Mutations in a nanobody directed at a 2Fe-2S ferredoxin

A cysteine set just before a pair of glycines in a loop is the most distinctive residue of this site on the target, a 2Fe-2S ferredoxin from Reichenbachiellaceae.

Target sequence: MPLVTVKNLHSKTIHCKSKTEKLLSILLEEVDWMHACGGKGRCTTCTAEIVSGEASLGEITEAEKRFINLGKLKSGARLACQAVVTGDVTVQVPESYKLPHQDYSK

Starting nanobody (VHH) sequence: QVQLVESGGGLVQPGGSLRLSCVASGFTYSPYYIHIMGWFRQAPGKEREGLSRINGDGSGFTSYSDSVKGRFTISRDNAKNTVYLQMNSLKPEDTAVYYCARLEIDLDTGDYYMYWGQGTQVTVSS

All structures and binding outcomes here are computed, not measured. Residues are numbered sequentially along each chain, not by an antibody scheme, and belong to the nanobody unless marked as the target's. Each variant is made from the baseline, the best design so far, and its mutations are carried forward only if it ranks higher. The first baseline is the starting design, which cannot be placed reliably on the target.

Variant 1. Is predicted binding increased, decreased or unchanged by L107V and T109S in CDR3? Prediction: About unchanged. Both side chains become smaller. V107 lies against target R42 and hydrogen bonds through its backbone to target R66, while S109 only grazes target L70 and K72. These modelled contacts bring no clear advantage, so the baseline stays.

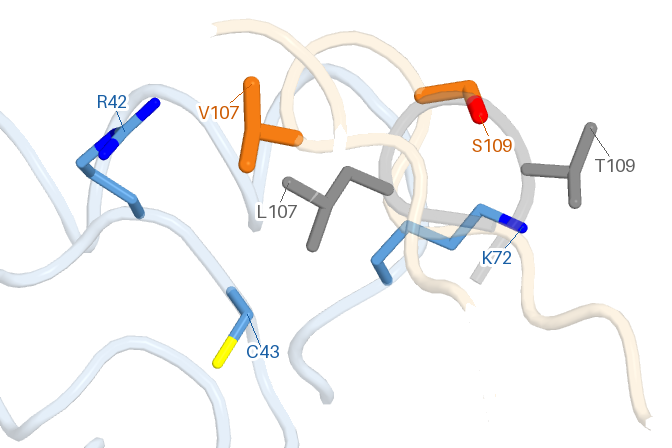
L107V and T109S, with old side chains in gray, new ones in orange, and target R42, C43 and K72 in blue. Only one of the repeated predictions is pictured each time, with dashes for its possible hydrogen bonds; only those that persist from model to model count as bonds in the text.

Variant 2. Is the pair R53M and F61R in CDR2 enhancing, neutral or detrimental to modelled affinity? Prediction: Detrimental. Position 53 loses a positive charge, and position 61 gains one in place of an aromatic ring. With no dependable structure before or after, neither mutation can be singled out.

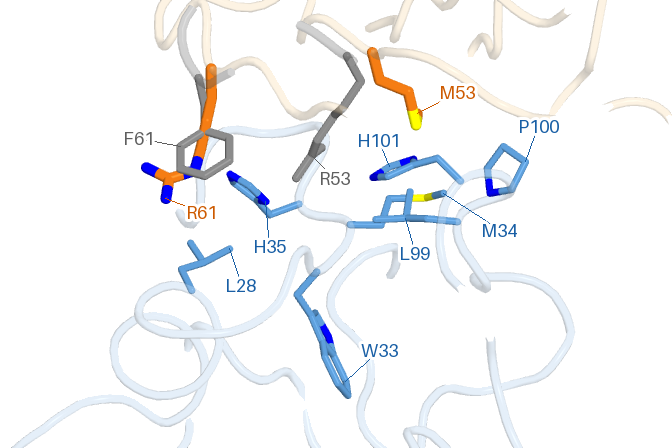
R53M and F61R, shown with target L28, W33, H35 and H101.

Variant 3. What is the expected effect of M114Y in CDR3 on binding? Prediction: Essentially none. A flexible sulfur-containing side chain gives way to an aromatic one, and the nanobody's placement remains uncertain. The baseline keeps methionine.

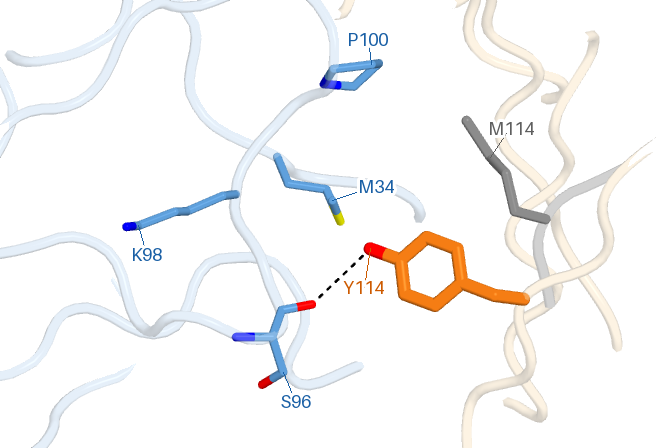
M114Y, shown with target M34, S96, K98 and P100.

Variant 4. Is computed binding lower or higher after Y112R in CDR3? Prediction: Neither; it is essentially the same. The long, positive arginine that replaces tyrosine forms a hydrogen bond to the backbone of target S96, but the variant does not overtake the baseline.

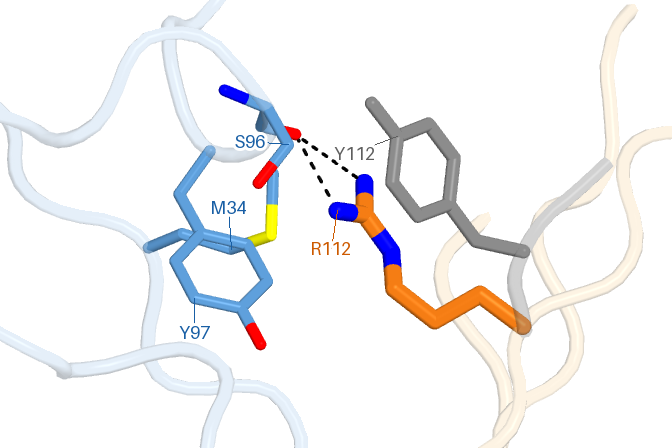
Y112R, shown with target M34, S96 and Y97.

Variant 5. Does F61P in CDR2 weaken or strengthen predicted binding? Prediction: It weakens it. Proline removes the aromatic ring and restricts the backbone. Either change could be costly, but there are no trustworthy contacts to decide between them.

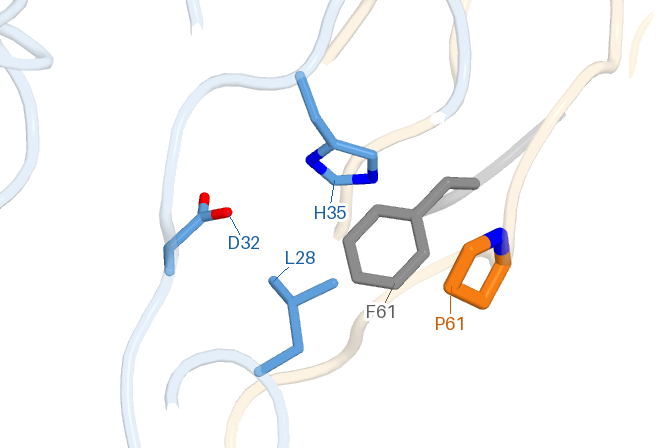
F61P, shown with target L28, D32 and H35.

Variant 6. In what direction, if any, do R53L and D57L in CDR2 move modelled binding? Prediction: Downward. Two charged side chains become hydrophobic leucines. The complex stays poorly defined, and the loss belongs to the pair as a whole.

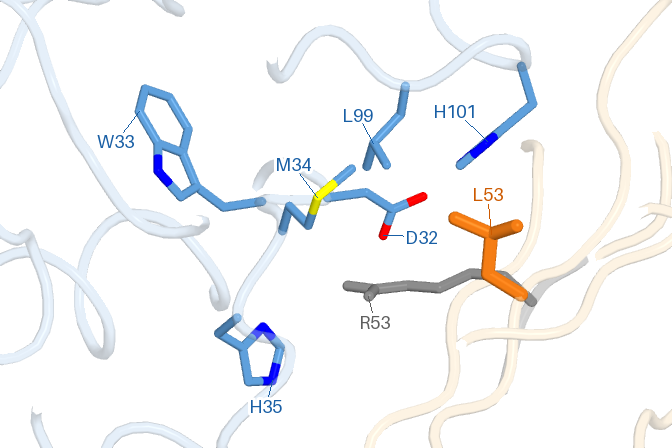
R53L, shown with target D32, W33, L99 and H101.

Variant 7. Does R53K in CDR2 leave computed binding increased, decreased or unchanged? Prediction: Decreased. Lysine keeps the positive charge but lacks arginine's flat guanidinium group, which suggests that charge alone is not what matters here. No reliable contacts explain the drop.

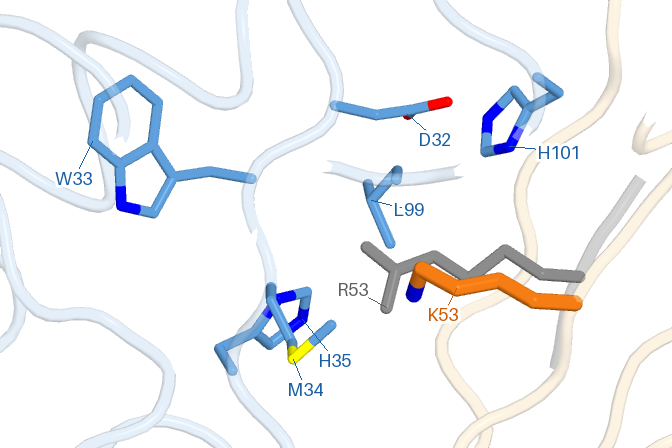
R53K, shown with target D32, W33, L99 and H101.

Variant 8. Are N55T and D57F in CDR2, together with L107H and T109Q in CDR3, enhancing, neutral or detrimental to predicted affinity? Prediction: Detrimental. The mutations alter size and polarity in two loops at once, including a swap of a small acid for a bulky ring. No settled arrangement emerges to show which is responsible.

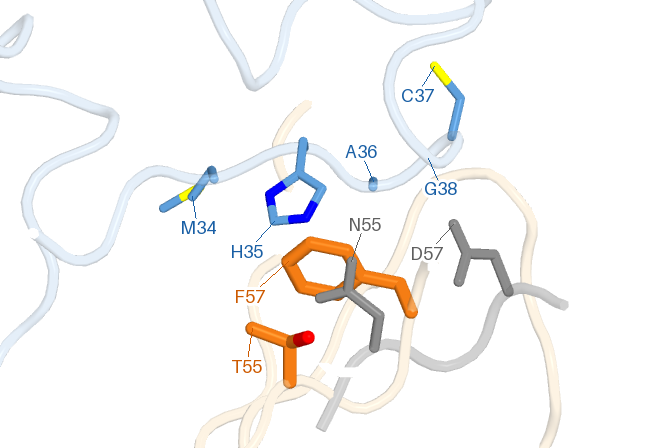
D57F and N55T, shown with target H35, A36, C37 and G38.

Variant 9. What are I105T and Y112E in CDR3 expected to do to binding? Prediction: Diminish it. The loop trades a hydrophobic residue and an aromatic one for a small polar residue and an acid. Its position on the target is still unresolved, and so is the cause.

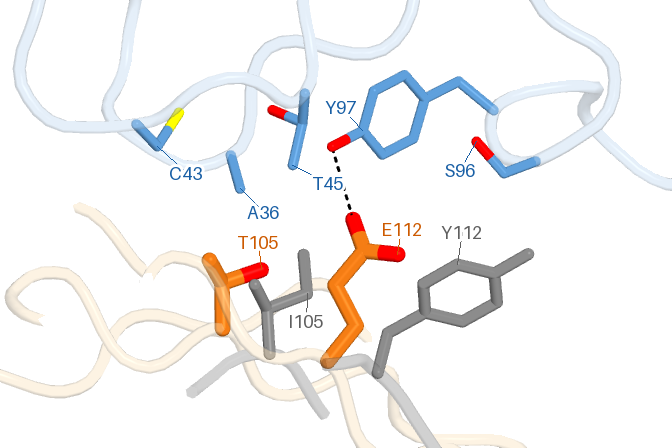
Y112E and I105T, shown with target A36, C43, T45 and Y97.

Variant 10. Is modelled binding lower or higher after L103I and Y112F in CDR3? Prediction: Neither; it is about the same. These conservative mutations move a side-chain branch and remove a hydroxyl. They produce no well-defined interface and are not kept.

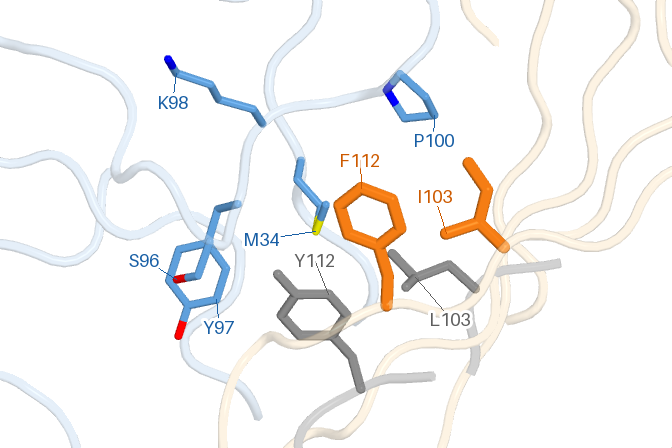
Y112F and L103I, shown with target M34, S96, Y97 and P100.

Variant 11. Do L107H and Y112E in CDR3 weaken or strengthen computed binding? Prediction: They strengthen it, and this variant becomes the baseline. The nanobody now takes a defined position. H107 rests against target R42 and makes a backbone hydrogen bond to target R66, as V107 does in variant 1. E112 lies against target Y97 and hydrogen bonds to it, a natural role for a carboxylate. Each mutation also appears in a lower-ranked combination (variants 8 and 9), so the accompanying changes seem to matter, and neither earns the credit alone.

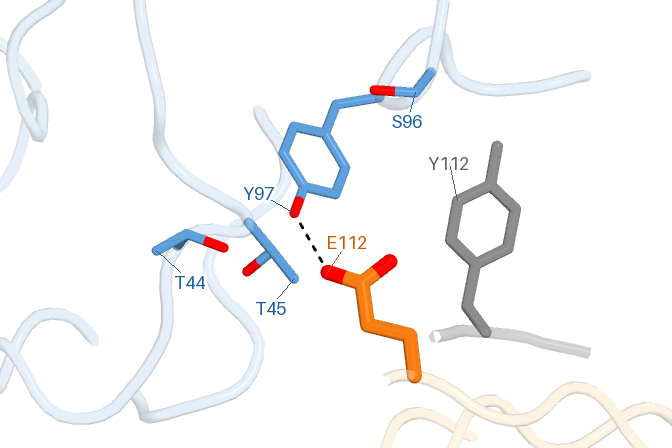
Y112E, shown with target T44, T45, S96 and Y97.

Variant 12. In what direction, if any, does I34L in CDR1 move predicted binding? Prediction: Downward. I34 fits against target A36, C37 and R42, whereas with leucine the complex becomes uncertain. The two side chains are the same size, so shape is the likely cause: isoleucine branches next to the backbone, and leucine one carbon farther out.

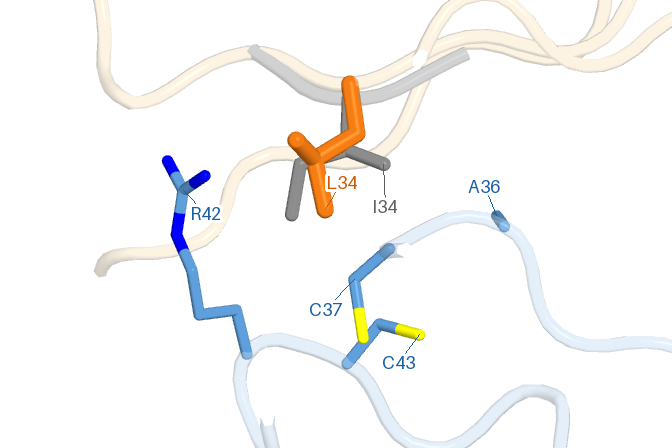
I34L, shown with target A36, C37, R42 and C43.

Variant 13. Is modelled binding increased, decreased or unchanged by L103N in CDR3? Prediction: Greatly decreased. L103 only brushes target M34, yet asparagine leaves the nanobody with no reliable placement. So light a contact does not explain so large a loss; a hydrophobic residue here may instead support the shape of CDR3.

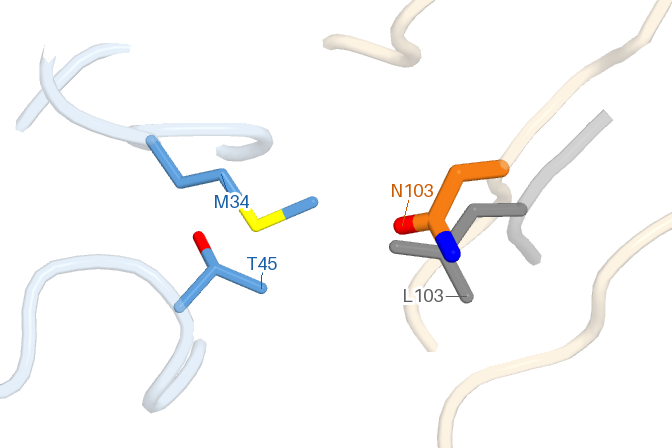
L103N, shown with target M34 and T45.

Variant 14. Is D57S in CDR2 enhancing, neutral or detrimental to computed affinity? Prediction: Detrimental. D57 sits against target C37 and hydrogen bonds to the backbone of target G38. With serine the interface is no longer well defined, perhaps because the shorter, uncharged side chain cannot hold that backbone as a carboxylate does.

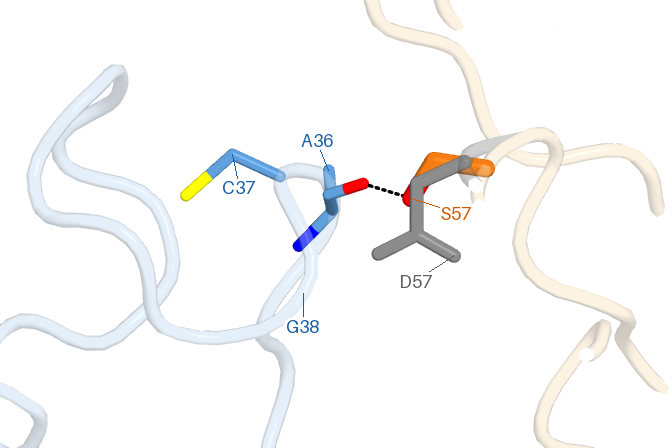
D57S, shown with target A36, C37 and G38.

Variant 15. What effect on binding is expected from D57Q in CDR2 with G110I in CDR3? Prediction: A large loss. In the baseline, D57 holds the target's cysteine loop and G110 skims target F67 and K72; the variant has no dependable placement. Glutamine is longer than aspartate and uncharged, while isoleucine adds bulk and stiffness. Either or both could be at fault.

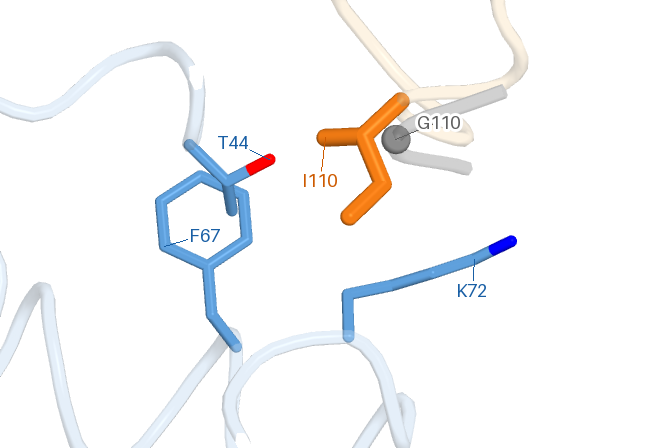
G110I, shown with target T44, F67 and K72.

Variant 16. Is predicted binding lower or higher after R53L alone in CDR2? Prediction: Higher, making this the new baseline. R53 forms a salt bridge with target D32 and a hydrogen bond to the backbone of target W33. Leucine gives up both and settles against target H101. A shorter, neutral side chain may suit this spot because burying a charge has a cost. The same mutation is part of the lower-ranked variant 6, but there it comes with D57L and a different CDR3.

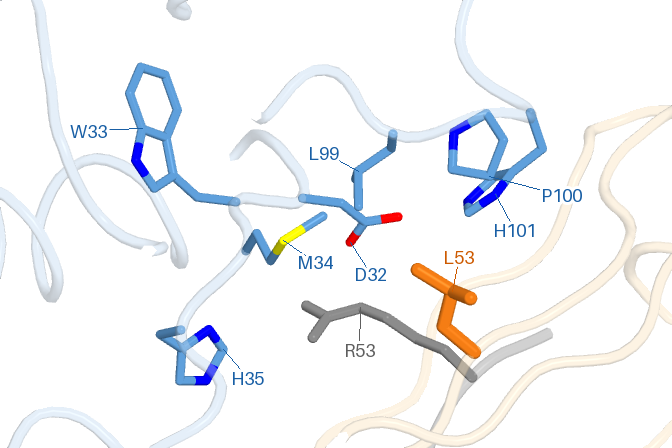
R53L, shown with target D32, W33, P100 and H101.

Variant 17. Do F61Y in CDR2 and M114Y in CDR3 weaken or strengthen modelled binding? Prediction: They strengthen it, and both join the baseline. Y61 keeps phenylalanine's contact with target H35, reaches target L28 and hydrogen bonds to target D32, while framework S63 loses its own bond to that aspartate. Position 114 has no lasting target contact before or after. A tyrosine hydroxyl is a good partner for an acid, which could explain the gain, but F61Y is not tested alone.

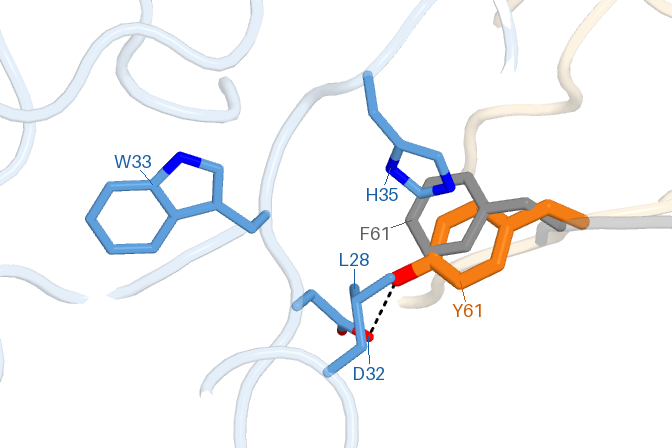
F61Y, shown with target L28, D32, W33 and H35.

Variant 18. In what direction, if any, do I34T in CDR1, L53S in CDR2, and H107L and G110N in CDR3 move computed binding? Prediction: Upward, and all four are kept. T34, branched like isoleucine, loses target R42 but stays against target A36 and C37 and adds a hydrogen bond to the alanine's backbone. Where glycine hardly reached the target, N110 fits against target T44, F67 and K72 and hydrogen bonds to that threonine's backbone and side chain. S53 only grazes target L99 and H101, whereas the baseline's L53 presses on target P100 and H101. L107 loses histidine's hydrogen bond to target R42 but retains the packing there and the backbone bond to target R66. Elsewhere, S63 regains its bond to target D32 and meets target H101, and I105 leaves target C43. The new polar contacts plausibly outweigh the losses, though no mutation is isolated.

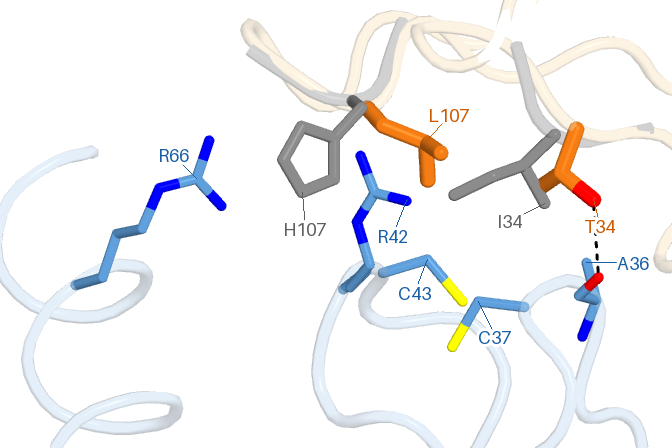
I34T and H107L, shown with target A36, C37, R42 and R66.

Variant 18 is the best design overall, with a confidently modelled interface and predicted binding far better than that of the start. It differs from the start by I34T, R53S, F61Y, G110N, Y112E and M114Y.

Final sequence: QVQLVESGGGLVQPGGSLRLSCVASGFTYSPYYTHIMGWFRQAPGKEREGLSSINGDGSGYTSYSDSVKGRFTISRDNAKNTVYLQMNSLKPEDTAVYYCARLEIDLDTNDEYYYWGQGTQVTVSS

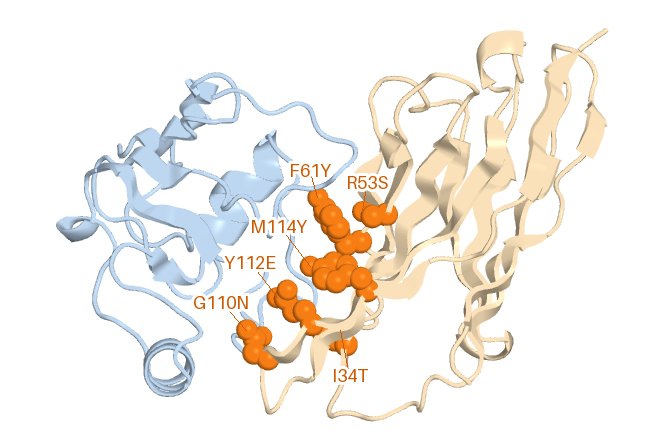
The whole final complex, with the target in pale blue, the nanobody in pale orange and the side chains that differ from the start as orange spheres.

What does this target want from a binder? Along its cysteine loop, the predictions favor compact polar side chains that hydrogen bond to the backbone: N55 to target H35, T34 to target A36, and D57 to target G38. Nearby, I36 supplies hydrophobic contact with target M34 and A36, and the backbone of P31 bonds to target R42.

In CDR3, they favor a side chain at 107 that can lie against target R42, a small amide at 110 for target T44, and acids at 111 and 112 for a salt bridge with target K72 and a hydrogen bond to target Y97. The backbone at 107 and 108 engages target R66. Around target D32, they favor hydroxyls from an aromatic Y61 and a small S63, with a neutral residue at 53, while framework F40 and S65 cover target P100 and H101.

The predictions argue against leucine at 34, lysine at 53, proline at 61 and especially asparagine at 103. They also favor keeping aspartate at 57, since every variant that replaces it ranks lower, although only serine is tested alone.